Scientist: The target is an XRE-family HTH domain from a Chitinophagaceae DNA-binding transcriptional regulator.

Target sequence: MTIMESSRYIVELINFGNNVRTKRTALGMTQDDLSFHTNIERSEISRIENGKRNIEFETIVRLAEALGTSTSELFLPEKDENSLI

Starting binder: SEELEEELFEKYLPVLRQMAPQVFELLKENAEANGEEFGDSEENREATKELVREAAKRQYPGISERILERVLAEVFA

Predicted structure:
């Protein structure tokens, strides 16, 4: 296994988890709140936000719906439109 | 501008501080899956730092190299 292949998977796991966390906190939700709305255990929400491997697609759909966003939005980078003008 | 640069540094510092242990744990899990340990060595810190750099670029593609390297230096000081 090349370092590049391992790096890409880890990078994607981190970015997805951070997107979930960012969306959740922007809504003022605790992990328990997200757990309630998704029917996913709170400990699992924590693992997801920290880069859980092999998340099922159904889980991704549940997260997107509870967070009021689309599945594609959970994979996007942060929009960086910091224009000085 | 110096003010914008400090704003960006303060924005990204806590984010990358949170990323560092996340990346470290994932690398550790990879090593343990191969029957190896992944301890707190200089080599492992550099591997973690490199992946945090890549994760930051993935999440913040507009981040300047100068700001990114400054934040990384602080996190991995």
């Amino acid at each position: 296994m090349t370092i590049m292949e391992s790096s890409r998977y880890i990078v994607e796991l981190i970015n997805f988890g951070n997107n979930v966390r960012t969306k959740r906190t922007a809504l003022g939700m605790t992990q328990d709140d997200l757990s309630f709305h998704t029917n996913i255990e709170r400990s699992e929400i924590s693992r997801i936000e920290n880069g859980k491997r092999n998340i099922e697609f159904e889980t991704i759909v549940r997260l997107a719906e509870a967070l009021g966003t689309s599945t594609s939005e959970l994979f996007l980078p942060e929009k960086d439109e910091n224009s000085l003008i | 501008s110096e003010e914008l640069e400090e704003e960006l540094f303060e924005k990204y510092l806590p984010v990358l501080r949170q990323m560092a242990p996340q990346v470290f744990e994932l690398l550790k899990e990879n090593a343990e899956a191969n029957g190896e340990e992944f301890g707190d060595s200089e080599e492992n810190r550099e591997a973690t730092k490199e992946l945090v750099r890549e994760a930051a670029k993935r999440q913040y593609p507009g981040i300047s190299e100068r700001i990114l390297e400054r934040v990384l230096a602080e996190v991995f000081a």

All structures and binding outcomes here come from computation, not measurement.

The first step is L4I/L27M/E29R/R58H. In the binder, L4 has no steady contact, L27 rests on target I10, and E29 forms a salt bridge with target R53. Binder R58 lies against target V11 and N15, pairs with E12 and hydrogen-bonds to the F75 backbone. What happens?

Colleague: The set is predicted to be strongly deleterious, and no reliable pose emerges. E29R would face target R53 with a like charge, and histidine is shorter than arginine and mostly neutral. Either could matter.

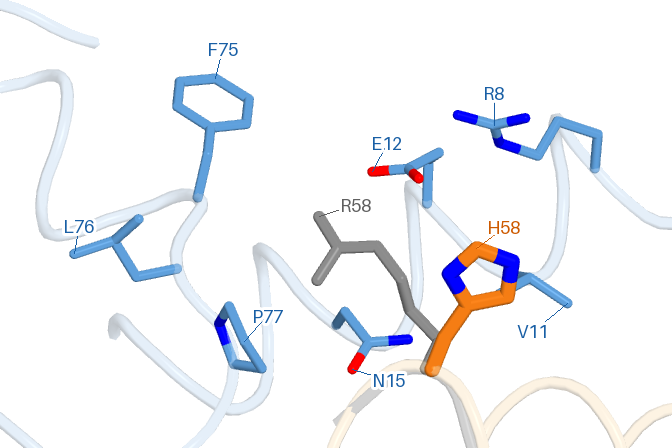
R58H laid onto the earlier pose near target V11, E12, N15 and F75, with the old side chain gray, the new one orange and target residues blue. These views use one predicted model apiece and draw its polar contacts as dashes; only those that persist from model to model count as bonds in the text.

Scientist: What about M19E/R58Q? Binder M19, in the first helix, leans on target I14, while R58 makes its contacts from the second helix.

Colleague: That is expected to hurt badly. The binder docks differently, with E19 at target T2 and I3, and Q58 on target Y9. Putting a charge beside a hydrophobic residue while removing a salt bridge probably undermines the original site.

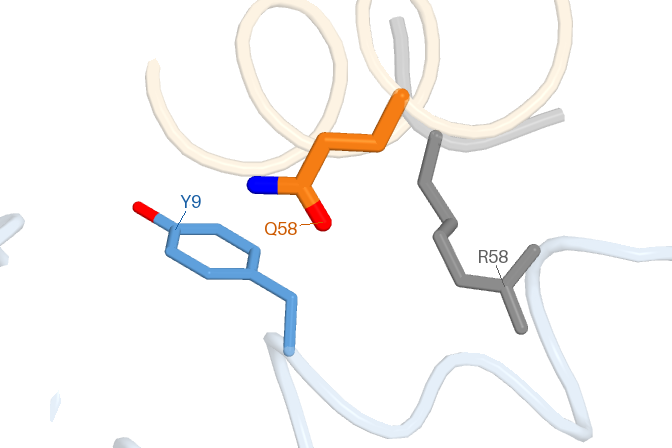
R58Q near target Y9, with the old binder laid onto the new pose.

Scientist: Next is L4E/K11R/V15E/F38Y. Of these binder residues, only K11 has a steady partner, through a salt bridge to target E78.

Colleague: It underperforms in silico by a wide margin. The pose changes, R11 has no lasting contact, and Y38 meets target K52. Added negative charge might suit the target's acidic tail poorly, but the contacts don't single out a cause.

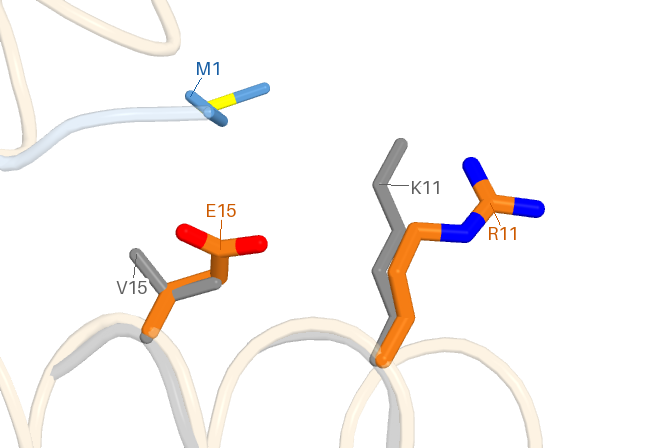
K11R and V15E with target M1, the old binder laid onto the new pose.

Scientist: And K11E/L51M/E54Q/A55G? Besides K11, this involves the binder's second helix, where L51 sits on target S7 and I10, E54 grazes V11, and A55 grazes V11 and I14.

Colleague: The combination is predicted to impair binding. In a different pose, M51 lies against target I10, L13, K52 and R53, Q54 reaches target Y9 and N54, and E11 has no partner. Charge reversal may cost the salt bridge, and glycine may loosen the helix.

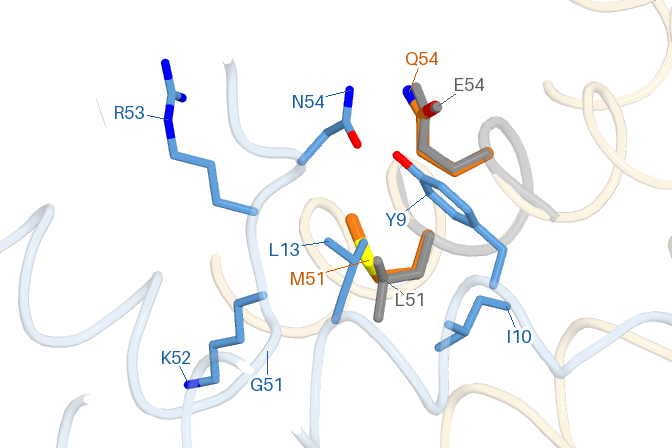
L51M and E54Q near target Y9, I10, L13 and R53, with the old binder laid onto the new pose.

Scientist: Suppose L51E comes alone, replacing that leucine on target S7 and I10?

Colleague: The predicted effect is severely deleterious, with no dependable placement of the binder. This time one mutation is responsible. A carboxylate pressed against isoleucine would give up water without gaining a countercharge, so the position likely needs a nonpolar side chain.

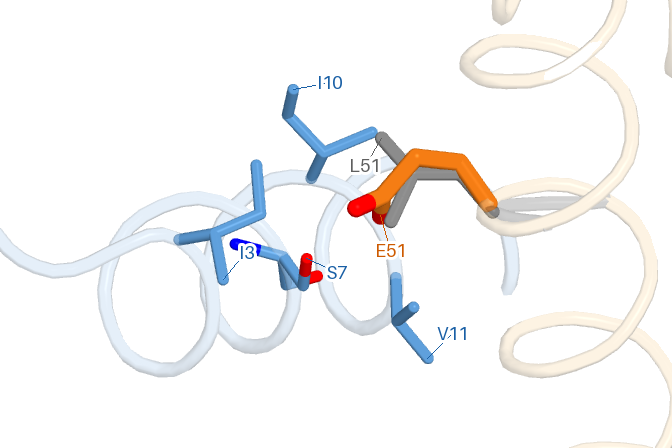
L51E laid onto the earlier pose beside target I3, S7, I10 and V11.

Scientist: How about Q18R/N30E/E37P/E54Q? Binder Q18 lies against target R21, and N30 hydrogen-bonds to target S6 and R53. Binder E37, in a loop, has no steady contact, and E54 only brushes target V11.

Colleague: This is predicted to improve binding, and it becomes the running best. R18 stays against target R21 despite their like charges, E30 keeps only the bond to S6, and Q54 brushes S7 and V11. Binder L26 gains contact with target G51. Proline might stiffen the loop, but the contacts don't clearly explain the gain, and no mutation can take sole credit.

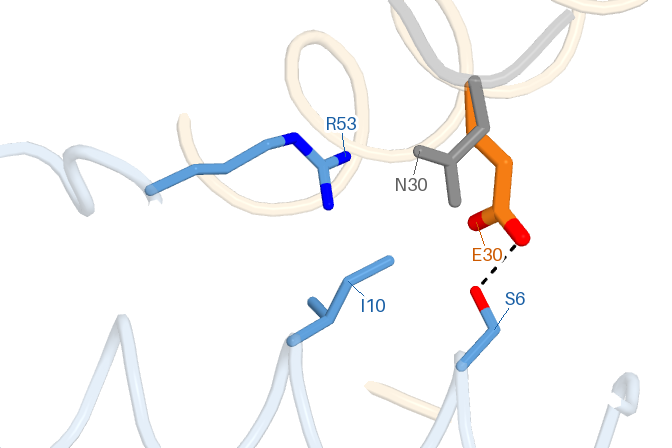
N30E with target S6, I10 and R53.

Scientist: On that design, consider K11I/R18N/L26Y/A55T. Binder K11 now just skims target E81, R18 is on R21, and A55 touches I14. Binder L26 nestles among target I10, L13, I14 and G51, with a backbone hydrogen bond to R53.

Colleague: These are expected to hurt greatly, and no convincing pose is found. Tyrosine and threonine both add bulk and a hydroxyl near target I14, which may disturb the hydrophobic fit.

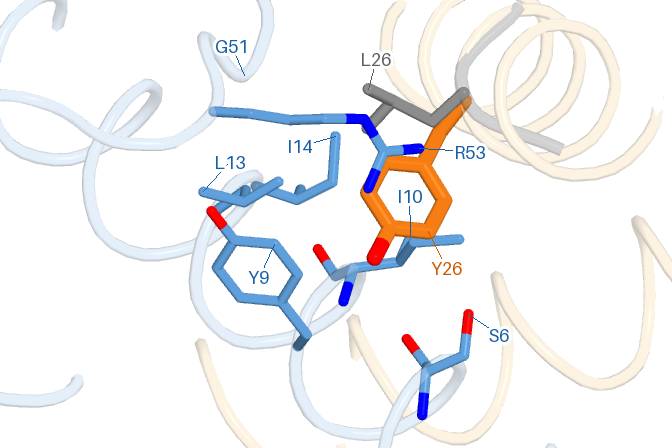
L26Y laid onto the earlier pose among target I10, L13, I14, G51 and R53.

Scientist: Then S1W/E29D/R58T/Q59V? Binder S1 has no partner, and E29 and R58 hold their salt bridges. Binder Q59, just past the second helix, touches target N15, hydrogen-bonds to N18 and N19, and bonds backbone to backbone with E78.

Colleague: The variant falls far short of the running best in silico. The binder shifts, placing D29 at target R47 and N50, T58 on R8, and V59 on V11, L84 and I85. The shorter side chains probably cannot rebuild the polar network that set the pose.

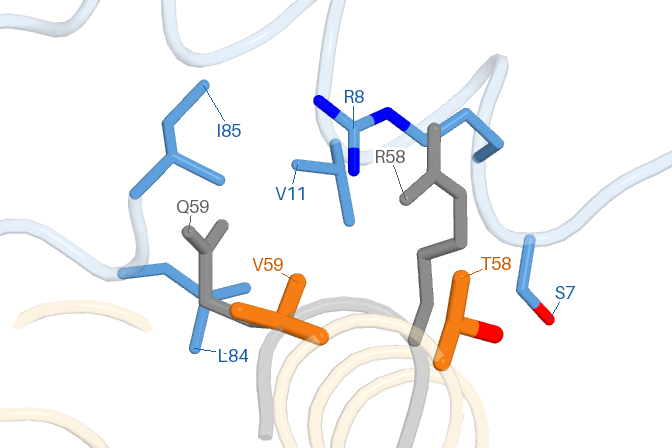
Q59V and R58T near target R8, V11, L84 and I85, with the old binder laid onto the new pose.

Scientist: What does V15K/M19I do? Binder V15 has no steady contact, and M19 still rests on target I14.

Colleague: The pair is predicted to be beneficial and is carried forward. K15 forms a salt bridge with target E78, I19 keeps the I14 contact, and binder Q22 adds a hydrogen bond to target N18. Lysine plausibly complements the acidic tail while isoleucine preserves the nonpolar packing, though their shares can't be separated.

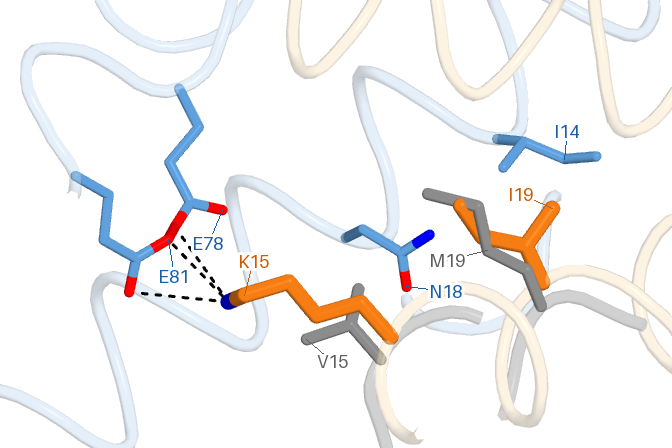
M19I and V15K with target I14, N18, E78 and E81.

Scientist: Now Y12Q/K15H/Q22K/R58H. Binder Y12 lacks a partner, K15 pairs with target E78, and R58 with E12. Binder Q22 packs against target I14 and N50 and hydrogen-bonds to N18 and N50.

Colleague: They are predicted to impair binding sharply. H15 only grazes target N18, and K22 keeps its contacts except the bond to N18. H58 still touches target V11 and N15, bonding to the latter, but loses E12 and F75. Binder L26 also leaves target G51. The lost salt bridges are the likeliest cause.

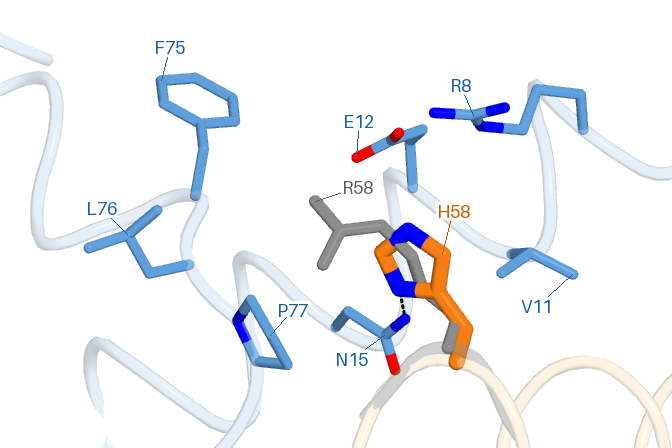
R58H with target V11, E12, N15 and F75.

Scientist: And I67V, in the binder's third helix, where the isoleucine makes no steady target contact?

Colleague: That is predicted to be neutral, so the running best stands. Valine makes no contact either, and trimming a methyl group away from the interface seems tolerable.

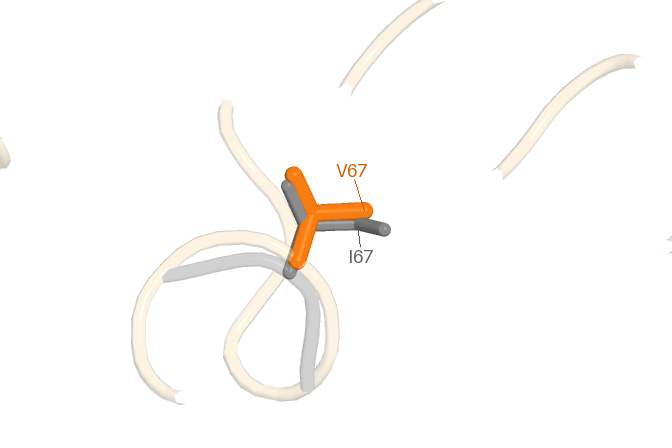
I67V, with no target residue close enough to be drawn.

Scientist: Take R18A/V23I. Binder R18 lies along target R21, like charge beside like charge, and V23 touches target I14.

Colleague: This one underperforms in silico. A18 loses contact with the target, I23 stays on I14, and binder Q59 gains a bond to target N19. Arginine's packing may be worth more than the repulsion costs, or the larger isoleucine may crowd the site.

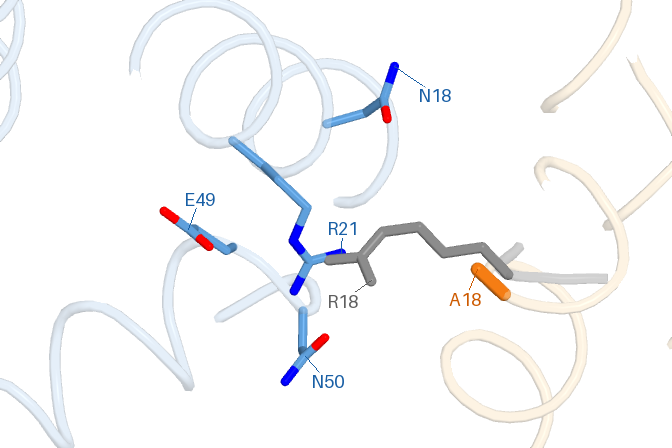
R18A with target N18, R21, E49 and N50.

Scientist: What about E29L/R58N, at the binder residues that form salt bridges with target R53 and E12?

Colleague: Expect it to hurt substantially, according to the predictions. L29 has no steady partner, and N58 retains only target V11. Neither replacement is charged, so both ends of the hydrophobic patch probably lose an anchor.

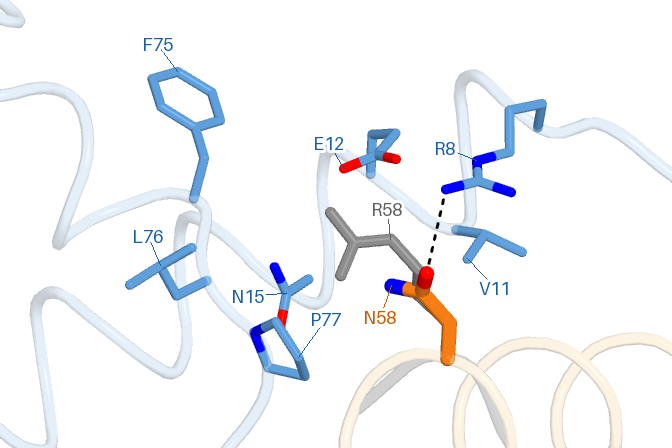
R58N with target V11, E12, N15 and F75.

Scientist: Next comes L26Y/Y60R. Binder L26 sits against target I10, I14 and G51 with its backbone bond to R53, and Y60, in a loop, lies on target E78.

Colleague: The prediction is strongly deleterious. Y26 bonds to target S6 and touches I10 and R53, but loses I14, G51 and the backbone bond to R53. Binder E30 trades target S6 for a salt bridge with R53. R60 merely skims target S83 instead of pairing with E78. The new polar contacts apparently don't make up for the lost packing.

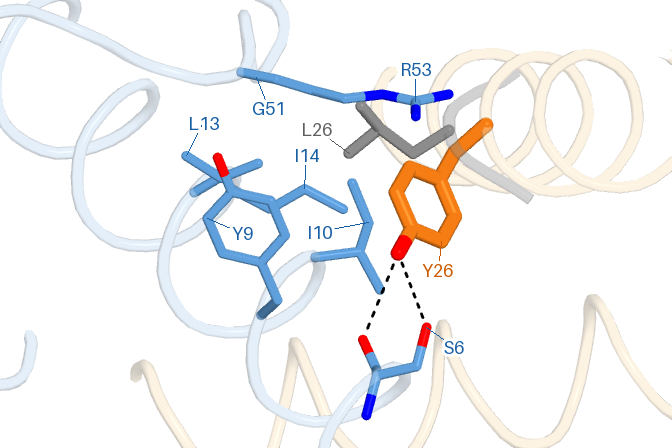
L26Y with target S6, I10, I14, G51 and R53.

Scientist: And K11E/R58Q? Binder K11 currently touches target E81, and R58 has its usual contacts, plus a like charge nearby in target R8.

Colleague: Together they are predicted to impair binding. E11 has no steady contact. Q58 keeps target V11 and N15 and hydrogen-bonds to E12, but the salt bridge and the F75 bond go. Binder A55 gains target V11, and Q59 gains N15 and N19. Glutamine seems only a partial substitute for arginine, and E11 may be repelled by the acidic tail.

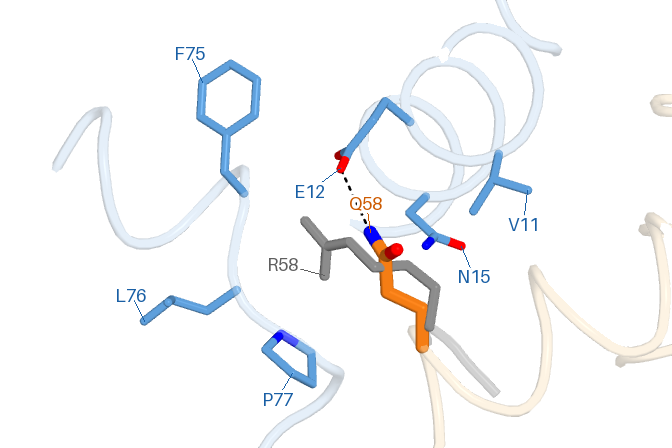
R58Q with target V11, E12, N15 and F75.

Scientist: How does L26Y/L51V/G62D/S64D fare? Binder L26 is in its hydrophobic seat, L51 covers target S7, I10 and V11, and the loop residues G62 and S64 have no steady partners.

Colleague: It is expected to hurt. Y26 touches target I10, L13 and R53 and keeps the backbone bond, but again misses I14. V51 holds only target S7, and D62 grazes D80. Binder Q22 stops packing against target N50, and E30 loses S6. Poorer hydrophobic coverage is a likely reason, perhaps with acids crowding acids.

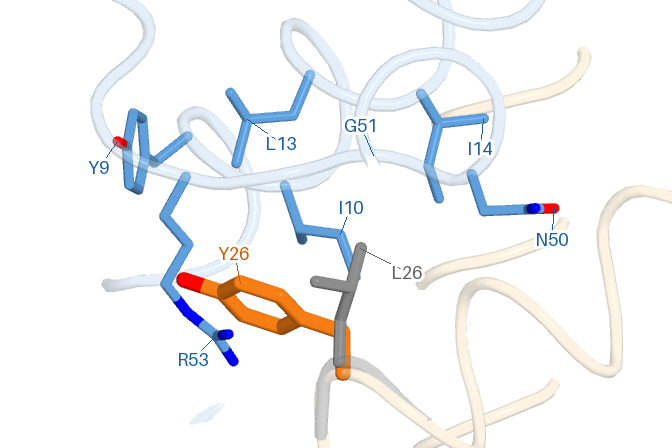
L26Y with target I10, L13, I14 and R53.

Scientist: What of P21G? That proline is in the binder's first helix and has no steady target contact.

Colleague: It outperforms the running best in silico and replaces it. Glycine makes no contact itself, but binder R18 gains hydrogen bonds to target N50 and the E49 backbone, and binder Q22 bonds to that backbone too. Meanwhile, binder K15 loses target E78, I19 loses I14, and Q22 loses its bond to N50. Removing the rigid proline may let the helix settle closer to target E49.

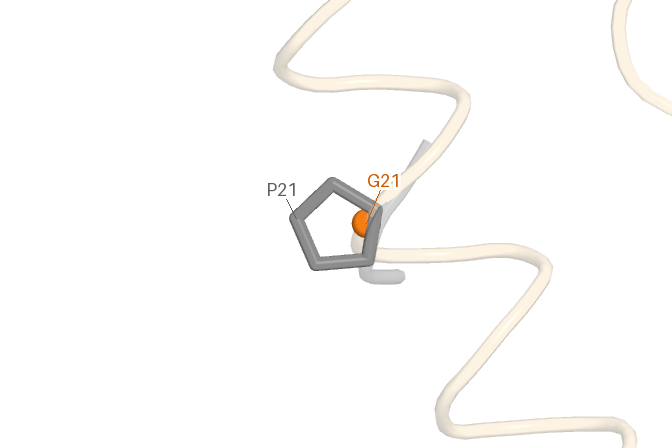
P21G, with no target residue near enough to be drawn.

Scientist: And Q54M, where the binder's glutamine only brushes target V11?

Colleague: The predicted effect is neutral, and it isn't kept. M54 packs against target S7 and V11, but extra contact at this edge seems to add little.

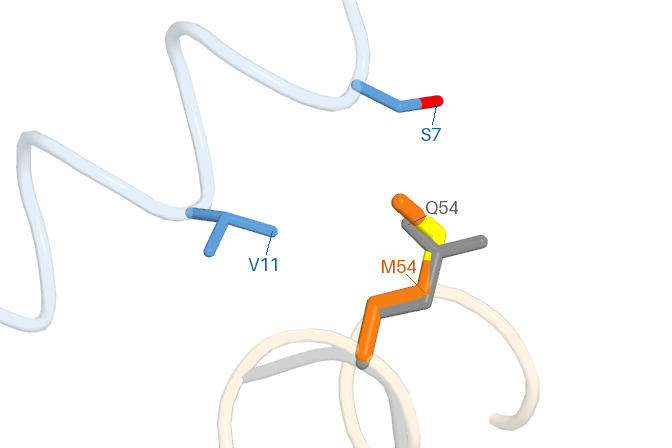
Q54M with target S7 and V11.

Scientist: So which design is best overall?

Colleague: The one carrying V15K/Q18R/M19I/P21G/N30E/E37P/E54Q. It far outperforms the start in silico, and its interface is predicted with confidence.

Final binder: SEELEEELFEKYLPKLRRIAGQVFELLKEEAEANGEPFGDSEENREATKELVRQAAKRQYPGISERILERVLAEVFA

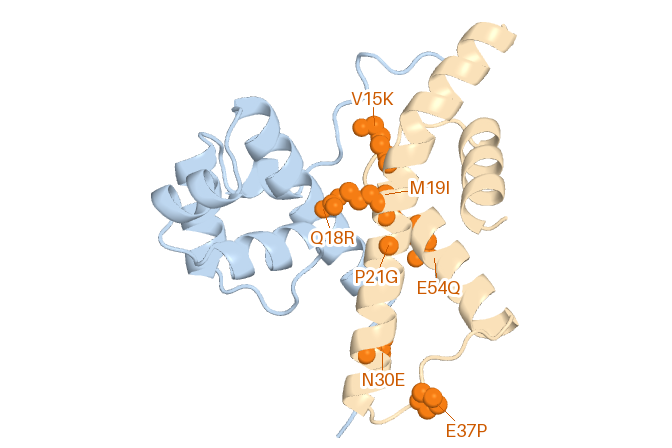
The whole final complex, with the target pale blue, the binder pale orange and the side chains that differ from the start as orange spheres.

Scientist: What does this target want from a binder?

Colleague: The predictions favor nonpolar side chains along the target helix running from S7 to I14: binder V23 and L26 on I14, and L51 on S7. Around them, they favor binder R58 reaching target E12 and the F75 backbone, and binder E29 pairing with target R53. Binder R18 and Q22 supply hydrogen bonds to target N18 and the E49 backbone, apparently helped by glycine in place of proline at 21. Binder Q59, Y60 and P61 hold the target's tail at P77 and E78.

They disfavor glutamate at binder position 51, the clearest single penalty. Every variant that replaces R58 or E29, puts tyrosine at 26 or adds acid facing the target's tail also underperforms in silico, though those mutations always come with others, so their individual costs remain inferences.